A leucine midway along one helix of the target, an AbiTii domain-containing protein, lay beneath both of the starting minibinder's first two helices. Everything described here, structures and changes in binding alike, was predicted rather than measured.

Target: MEVPEYRRISGQSFCSYIKGTMSRFLKYSNVPLSLGNMPENEREIFYYANMRESVGALKGTIHEYEKKGTSIGRIIPAEYYPYIAKCNNDMGMVIQSAEIQLNMPQILNIFPKVENKLLDILRYLEKQFGNLDELDIDVDNKSEQELKEIVNHIYVLIYNDQSVTIGNDNEFNNSNIASSIKTEN

Starting binder: MSRYELIRRIAIILSKIAKKIASPKIVFIMIALYDYFLKDYPDDDDDDDEDDKKELVSFMKSEVRKLLKRLSPEEREEVQEEAEEFLNQ

Computed backbone of the complex, before any changes:
């Protein structure tokens, strides 16, 4: 399932690697990844993460970040390491770890966006039904088609247009897309 | 107006709309209101707020249950996984 747009957070990819032989090697840490040789459509997963955590879990993660002074990030799976090494044009580079270090101001922006989103929905409903102070709205004054349009508009306000965001679950290893395993019978 | 009150108003209006039309999108919206906006709403330490939250969640679950009974089998399948997770929480 897609996330609201404001939960799509940009970041920068970093790695640690070694170079040399087992008896003689140099270690490099916190190195920005060079992705310029990577096709644009493949680069996106190294620049963005979908933040699916609850508000409370995010607050806990942010508190941990502030306490430790570490980056909030997403682990890049090891299966990408050979491709990343190729894109960095560094023969003999053996990546030990890689992560996307996320934009902290964008993560912090999730909280006011949550409040603004709810207000946008309620304001839209006031536009459709008038004064909502008593919540005594007359849904019978609207046709079924009008009500379906209202429901669809609210859905879009929460999730954004699916046609704009199709195909981009950018979390590398935590996809909860329900896989129905079809059996041949 | 508090986050709680915003969600409560939206949920009540959706309940009224749901009496006239049945749509899996209403189920998705109710679940999203909980998952993204209400689930971790602990902005103060007032015990009355916690009881109010539990009552609102119970109302939202009841509305989702009613909708599921009115949806077609195909529509119900669209929301089944998300709805079961929400209702069992």
């Amino acid at each position: 399932m897609e996330v609201p747009e404001y939960r799509r957070i940009s970041g920068q990819s970093f790695c640690s690697y070694i170079k040399g032989t087992m008896s003689r090697f140099l270690k490099y840490s916190n190195v920005p990844l060079s992705l310029g040789n990577m096709p644009e459509n493949e680069r996106e997963i190294f620049y963005y993460a979908n933040m699916r955590e609850s508000v409370g879990a995010l607050k806990g993660t942010i508190h941990e970040y502030e306490k430790k002074g570490t980056s909030i990030g997403r682990i890049i799976p090891a299966e990408y390491y050979p491709y990343i090494a190729k894109c960095n044009n560094d023969m003999g580079m053996v990546i030990q770890s890689a992560e996307i270090q996320l934009n902290m101001p964008q993560i912090l922006n999730i909280f006011p966006k949550v409040e603004n989103k709810l207000l946008d929905i309620l304001r839209y409903l006031e536009k459709q039904f008038g004064n909502l102070d008593e919540l005594d709205i007359d849904v019978d004054n609207k046709s079924e088609q009008e009500l379906k349009e209202i429901v669809n508009h609210i859905y879009v306000l929460i999730y954004n247009d699916q046609s704009v965001t199709i195909g981009n679950d950018n979390e590398f290893n935590n996809s909860n897309i329900a896989s129905s395993i079809k059996t041949e019978n | 107006m508090s986050r709680y009150e915003l969600i409560r108003r939206i949920a009540i209006i959706l309940s009224k709309i749901a009496k006239k039309i049945a749509s899996p999108k209403i189920v998705f919206i109710m679940i999203a209101l909980y998952d993204y906006f209400l689930k971790d709403y602990p902005d103060d330490d007032d015990d009355d707020d916690e009881d109010d939250k539990k009552e609102l969640v119970s109302f939202m679950k009841s509305e989702v249950r009613k909708l599921l009974k009115r949806l077609s089998p195909e529509e119900r399948e669209e929301v089944q996984e998300e709805a079961e997770e929400f209702l069992n929480q």

That leucine was L118. Residues written this way belong to the target, while numbered positions belong to the binder. Each mutant was built on, and compared with, the incumbent, the best design so far.

Mutant 1 changed R to F at position 3, L to F at 6, A to Q at 32 and D to E at 43. The arginine and aspartate had formed salt bridges with E115 and K59, respectively. Predicted affinity was unchanged. Both bridges disappeared, perhaps offset by the new rings lying against L118 and a glutamine hydrogen bond to Y159.

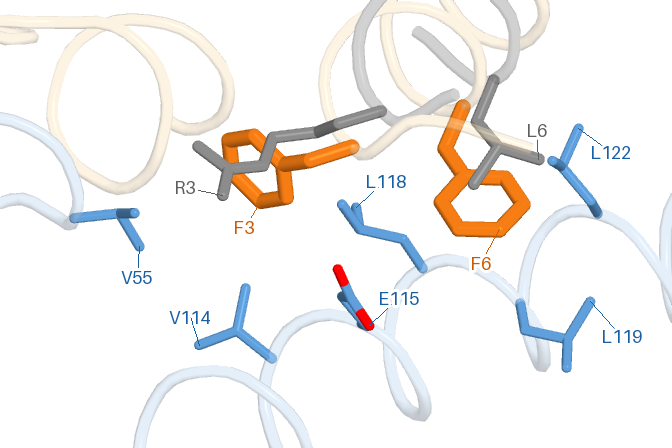
R to F at position 3 and L to F at 6 near E115 and L118, with old side chains gray, new ones orange and target residues blue. Throughout, dashed lines are the polar contacts of just the one model drawn; the text follows the consensus of the predictions, so the two can differ.

Mutant 2 carried A to S at position 32, D to N at 48, S to A at 58 and E to P at 82. Only the alanine had steady partners, I158 and Y159. The set was predicted to be tolerated, without gain, although serine added a hydrogen bond to Y159.

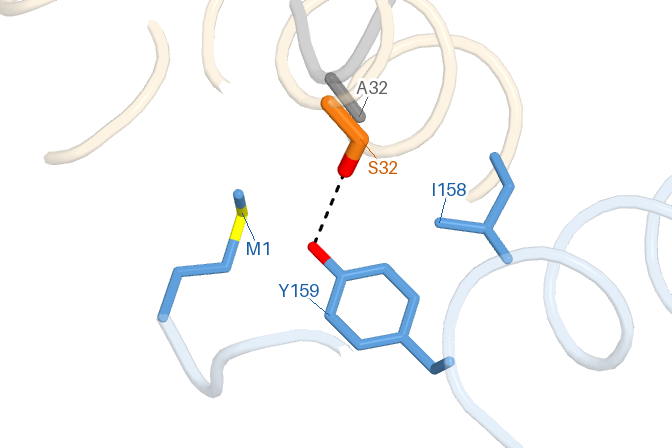
A to S at position 32, beside I158 and Y159.

Mutant 3 combined K to T at position 25, A to S at 32 and E to L at 78. The lysine had hydrogen-bonded to N152. Predicted binding stayed level. Threonine rested against V151 and Y155, possibly compensating for the lost bond.

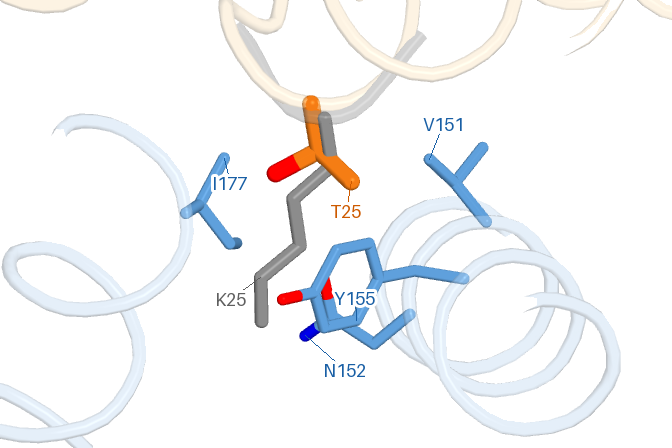
K to T at position 25, with V151, N152 and Y155.

Mutant 4 introduced R to L at position 3, L to K at 6 and M to F at 30. Positions 3 and 6 had both touched L118. Predicted affinity barely moved. Both still did, and lysine took over the E115 salt bridge, apparently an even exchange.

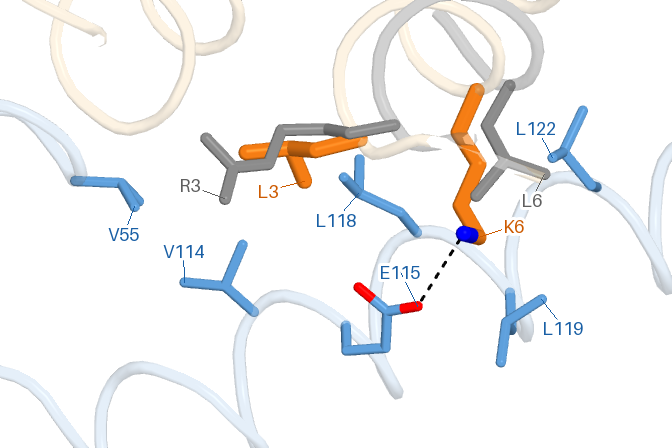
R to L at position 3 and L to K at 6, near E115 and L118.

Mutant 5 made I to T at position 10, I to N at 13 and A to V at 32. The isoleucines had covered a hydrophobic stretch from L118 to I137. Predicted affinity was far lower. Their replacements reached only I121 and I137, probably too small or polar for the surrounding leucines.

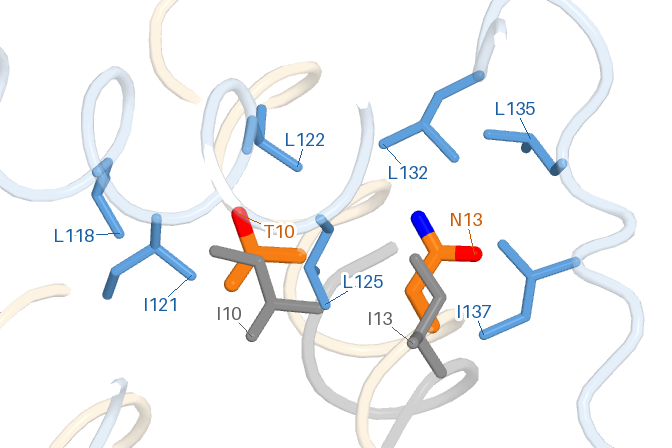
I to T at position 10 and I to N at 13, with I121, L125 and I137.

Mutant 6 had I to T at position 13, K to Q at 25, M to Y at 30 and K to D at 69. The isoleucine had met L125, L132, L135 and I137. Predicted binding was similar. Threonine, branched like isoleucine, lay against L125 and F129, and glutamine kept the N152 bond, which may have sufficed.

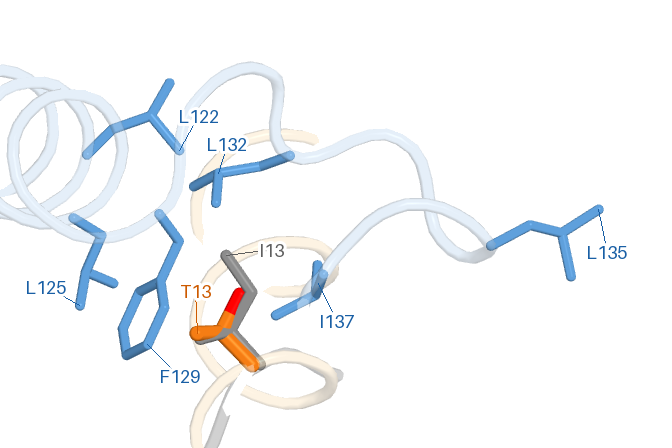
I to T at position 13, near L125 and F129.

Mutant 7 brought L to Q at position 6, F to L at 28 and Y to F at 36. Their partners had included L118, Y155 and P4, respectively. Predicted affinity increased, and this mutant replaced the starting design as incumbent. Glutamine gained L122 and phenylalanine gained V3. Losing the hydroxyl may have suited that nonpolar corner, though no substitution was tested alone.

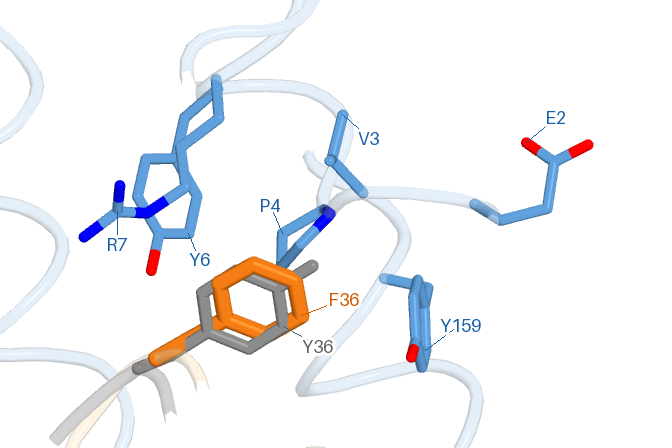
Y to F at position 36, with V3, P4 and R7.

Mutant 8 changed S to T at position 23, I to L at 26, E to D at 81 and E to P at 82. Serine had grazed V151, isoleucine had rested on it, and position 82 had touched M1. Predicted binding was stronger, and all four were kept. Leucine retained V151, while threonine reached K148, a possible contributor.

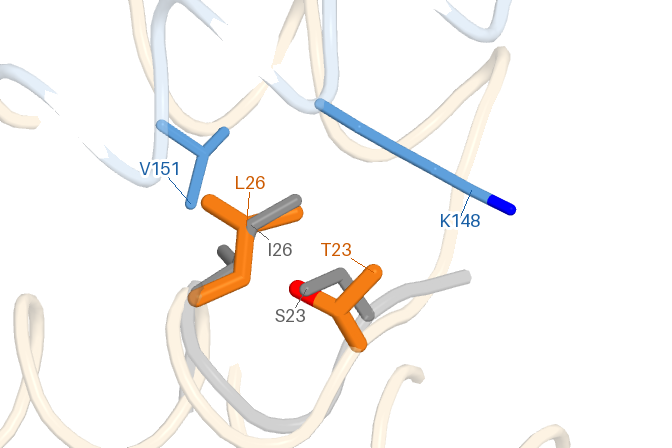
S to T at position 23 and I to L at 26, beside K148 and V151.

Mutant 9 carried K to R at position 25, L to D at 26, F to L at 37 and K to E at 39. The phenylalanine had contacted V114, K117 and L118. Predicted affinity decreased. Likely reasons included leucine losing that patch, aspartate placing a charge against V151, and the vanished N152 bond.

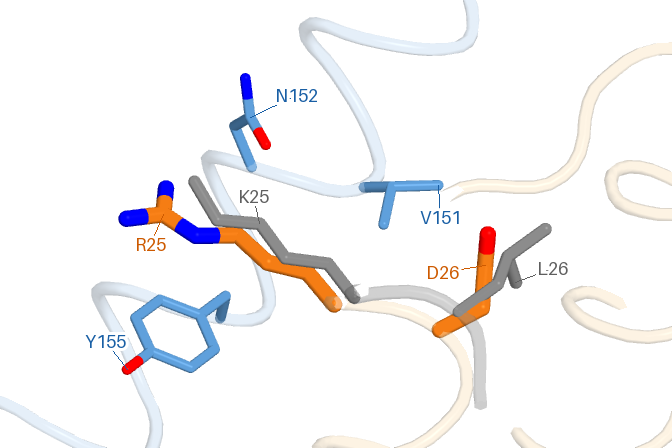
K to R at position 25 and L to D at 26, with V151, N152 and Y155.

Mutant 10 combined Q to K at position 6, I to L at both 12 and 21, and D to Q at 40. Position 12 had touched L135, and the aspartate had hydrogen-bonded to S54. The set was expected to hurt. Both contacts were lost, and new bonds from lysine to E115 and glutamine to R7 apparently did not compensate.

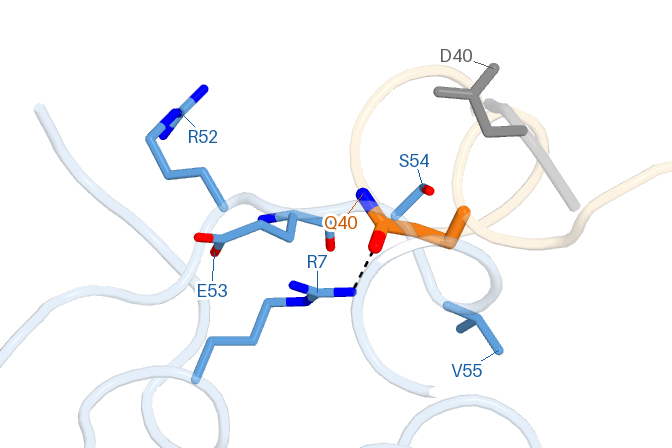
D to Q at position 40 near R7, S54 and V55, with the old binder overlaid on the new pose.

Mutant 11 introduced K to R at position 20, T to R at 23, L to F at 26 and L to M at 28. Their partners had included D140, K148, V151 and Y155, respectively. Predicted binding was weaker. Position 20 gained hydrogen bonds to the target backbone, but position 23 may have repelled K148, and methionine left Y155.

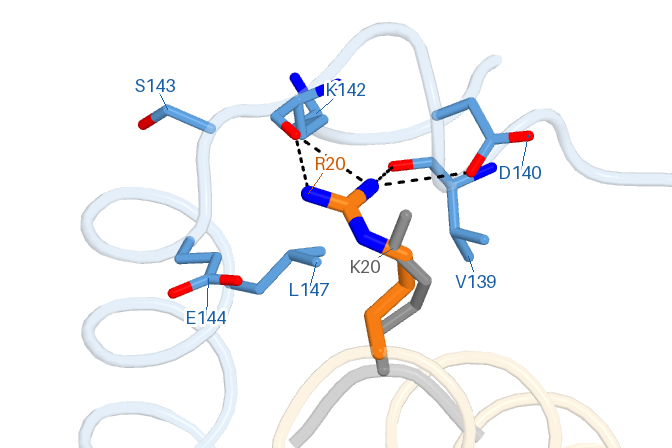
K to R at position 20, with V139, D140 and K142.

Mutant 12 made I to Q at position 7, F to W at 36, F to Q at 37 and K to I at 39. Positions 7 and 37 had shared L118, while 36 had covered V3 and P4. These substitutions were predicted to be damaging. Tryptophan lost V3 and P4, and position 37 turned toward Y6, probably leaving the L118 patch poorly covered.

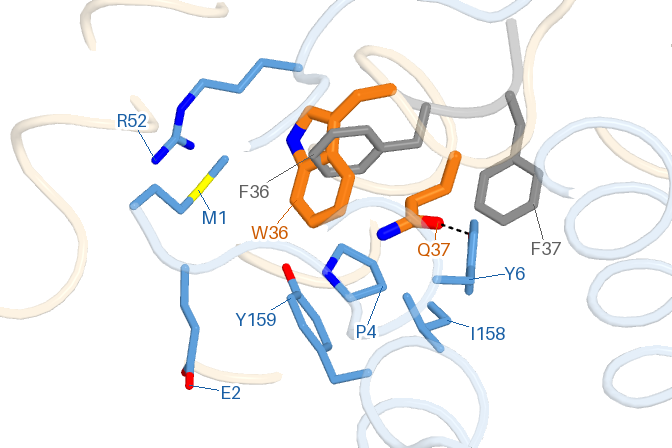
F to W at position 36 and F to Q at 37, near M1, P4 and Y6.

Mutant 13 had I to V at position 7, T to S at 23 and K to L at 53. Isoleucine had touched L118 and threonine K148, while lysine had no steady partner. Predicted affinity was higher, making this the incumbent. Valine kept L118, and position 43 gained a hydrogen bond to the G56 backbone, but other contacts were lost, leaving the cause unclear. The return to serine suggested that threonine had been dispensable.

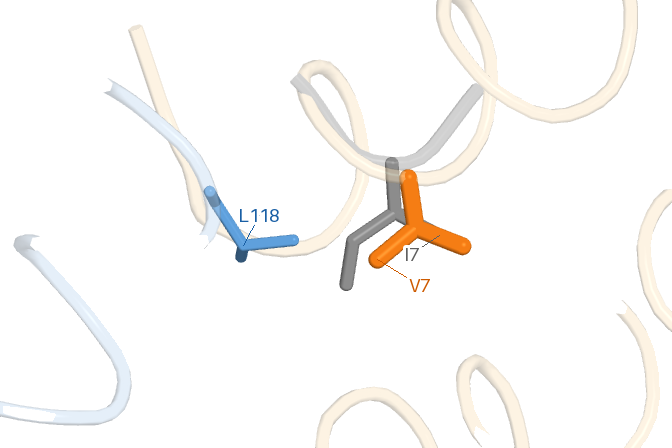
I to V at position 7, beside L118.

Mutant 14 brought Y to L at position 4, K to T at 25 and Y to W at 34. Only the lysine had engaged the target, at N152 and Y155. Predicted affinity held steady, and the incumbent stayed. Threonine again traded N152 for V151, seemingly at no cost.

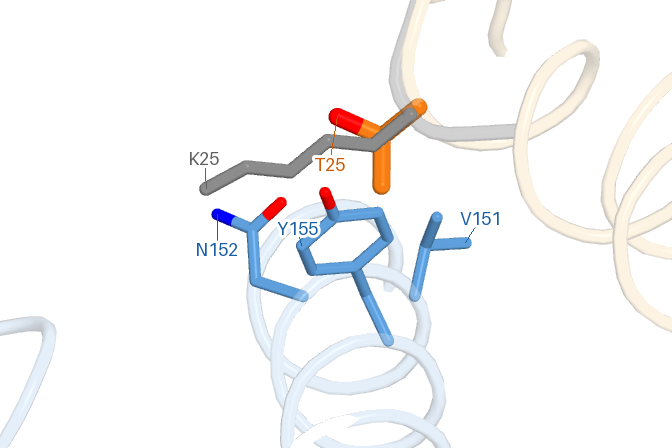
K to T at position 25, near V151, N152 and Y155.

Mutant 15 changed L to W at position 26, A to M at 32 and F to Y at 36. Their partners had included V151, Y159 and V3, respectively. Predicted binding was much weaker. Methionine gained contacts and tyrosine exchanged V3 for R52, which hardly explained the drop; crowding by the larger side chains was one possibility.

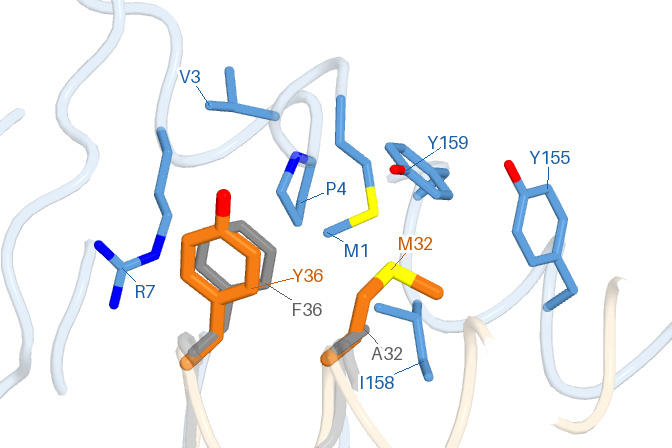
A to M at position 32 and F to Y at 36, with P4, R7 and Y159.

Mutant 16 carried R to P at position 3, I to V at 12, I to E at 21 and D to L at 35. Arginine had touched V55 and L118, and position 21 had lain against E144, L147 and K148. Predicted affinity was lower. Proline only brushed L118, and glutamate was probably repelled by E144.

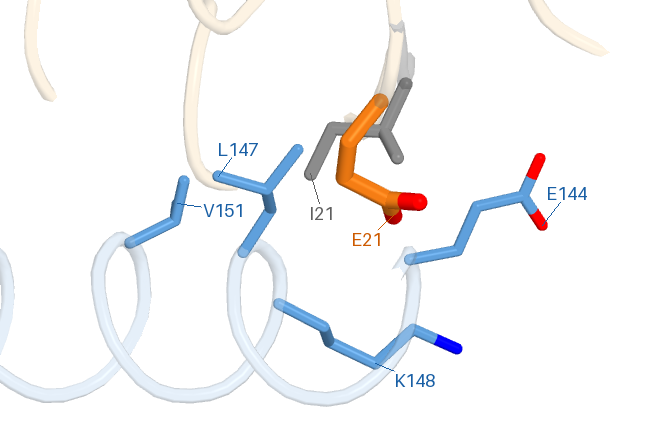
I to E at position 21, with E144, L147 and K148.

Mutant 17 combined I to V at position 13, I to E at 17 and D to N at 40. The isoleucines had covered residues including L125, F129 and L147, and aspartate had bonded to S54. Predicted affinity decreased sharply. The binder could not be placed reliably, so its contacts were unknown, but a charge facing F129 and L147 was a plausible cause.

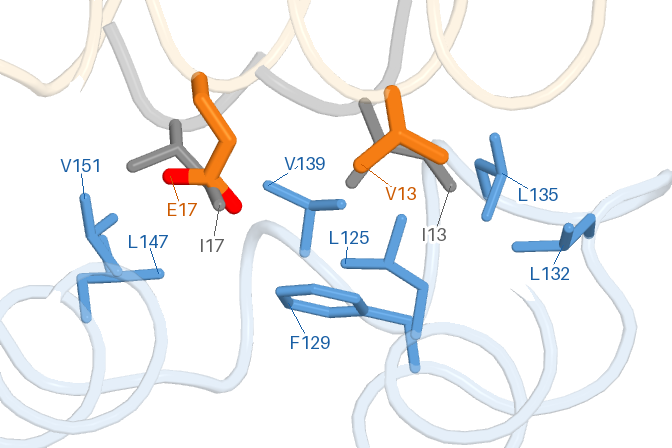
I to V at position 13 and I to E at 17, near L125, F129 and L147.

The best design was mutant 13, with far stronger predicted binding than the start. It retained all substitutions from mutant 7, those at positions 26, 81 and 82 from mutant 8, and its own at 7 and 53.

Final binder: MSRYEQVRRIAIILSKIAKKIASPKLVLIMIALYDFFLKDYPDDDDDDDEDDLKELVSFMKSEVRKLLKRLSPEEREEVQDPAEEFLNQ

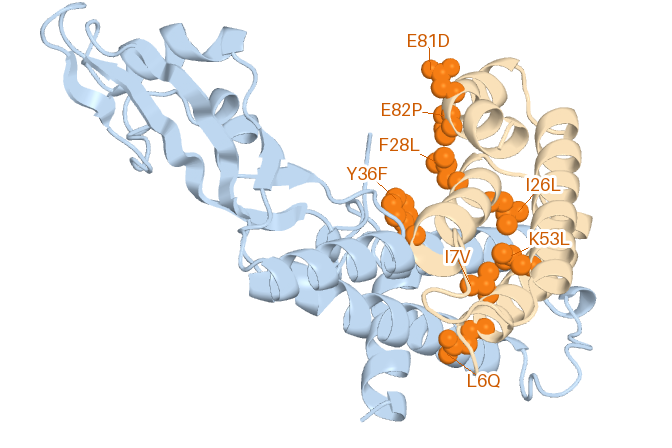
The final complex, with the target pale blue, the binder pale orange and side chains that differ from the start as orange spheres.

The predictions favored two helices presenting mostly nonpolar faces. On the first, isoleucines at positions 10, 13 and 17 covered the surface from I121 to L147, with valine at 7 against L118 and a nonpolar residue at 21 just beyond the helix. On the second, they favored aliphatic residues at 26, 28 and 29 against V151 and Y155, and phenylalanines at 36 and 37 against P4 and L118. Positions 3, 6 and 25 accepted varied chemistry, position 32 accepted alanine, serine or glutamine, and extra hydrogen bonds gave no reliable gain. Since substitutions came in groups, the features to avoid were inferred: polar residues at 10 and 13 together, acids at 17, 21 or 26, positive charge beside K148, bulky aromatics at 26, and loss of the ring at 37.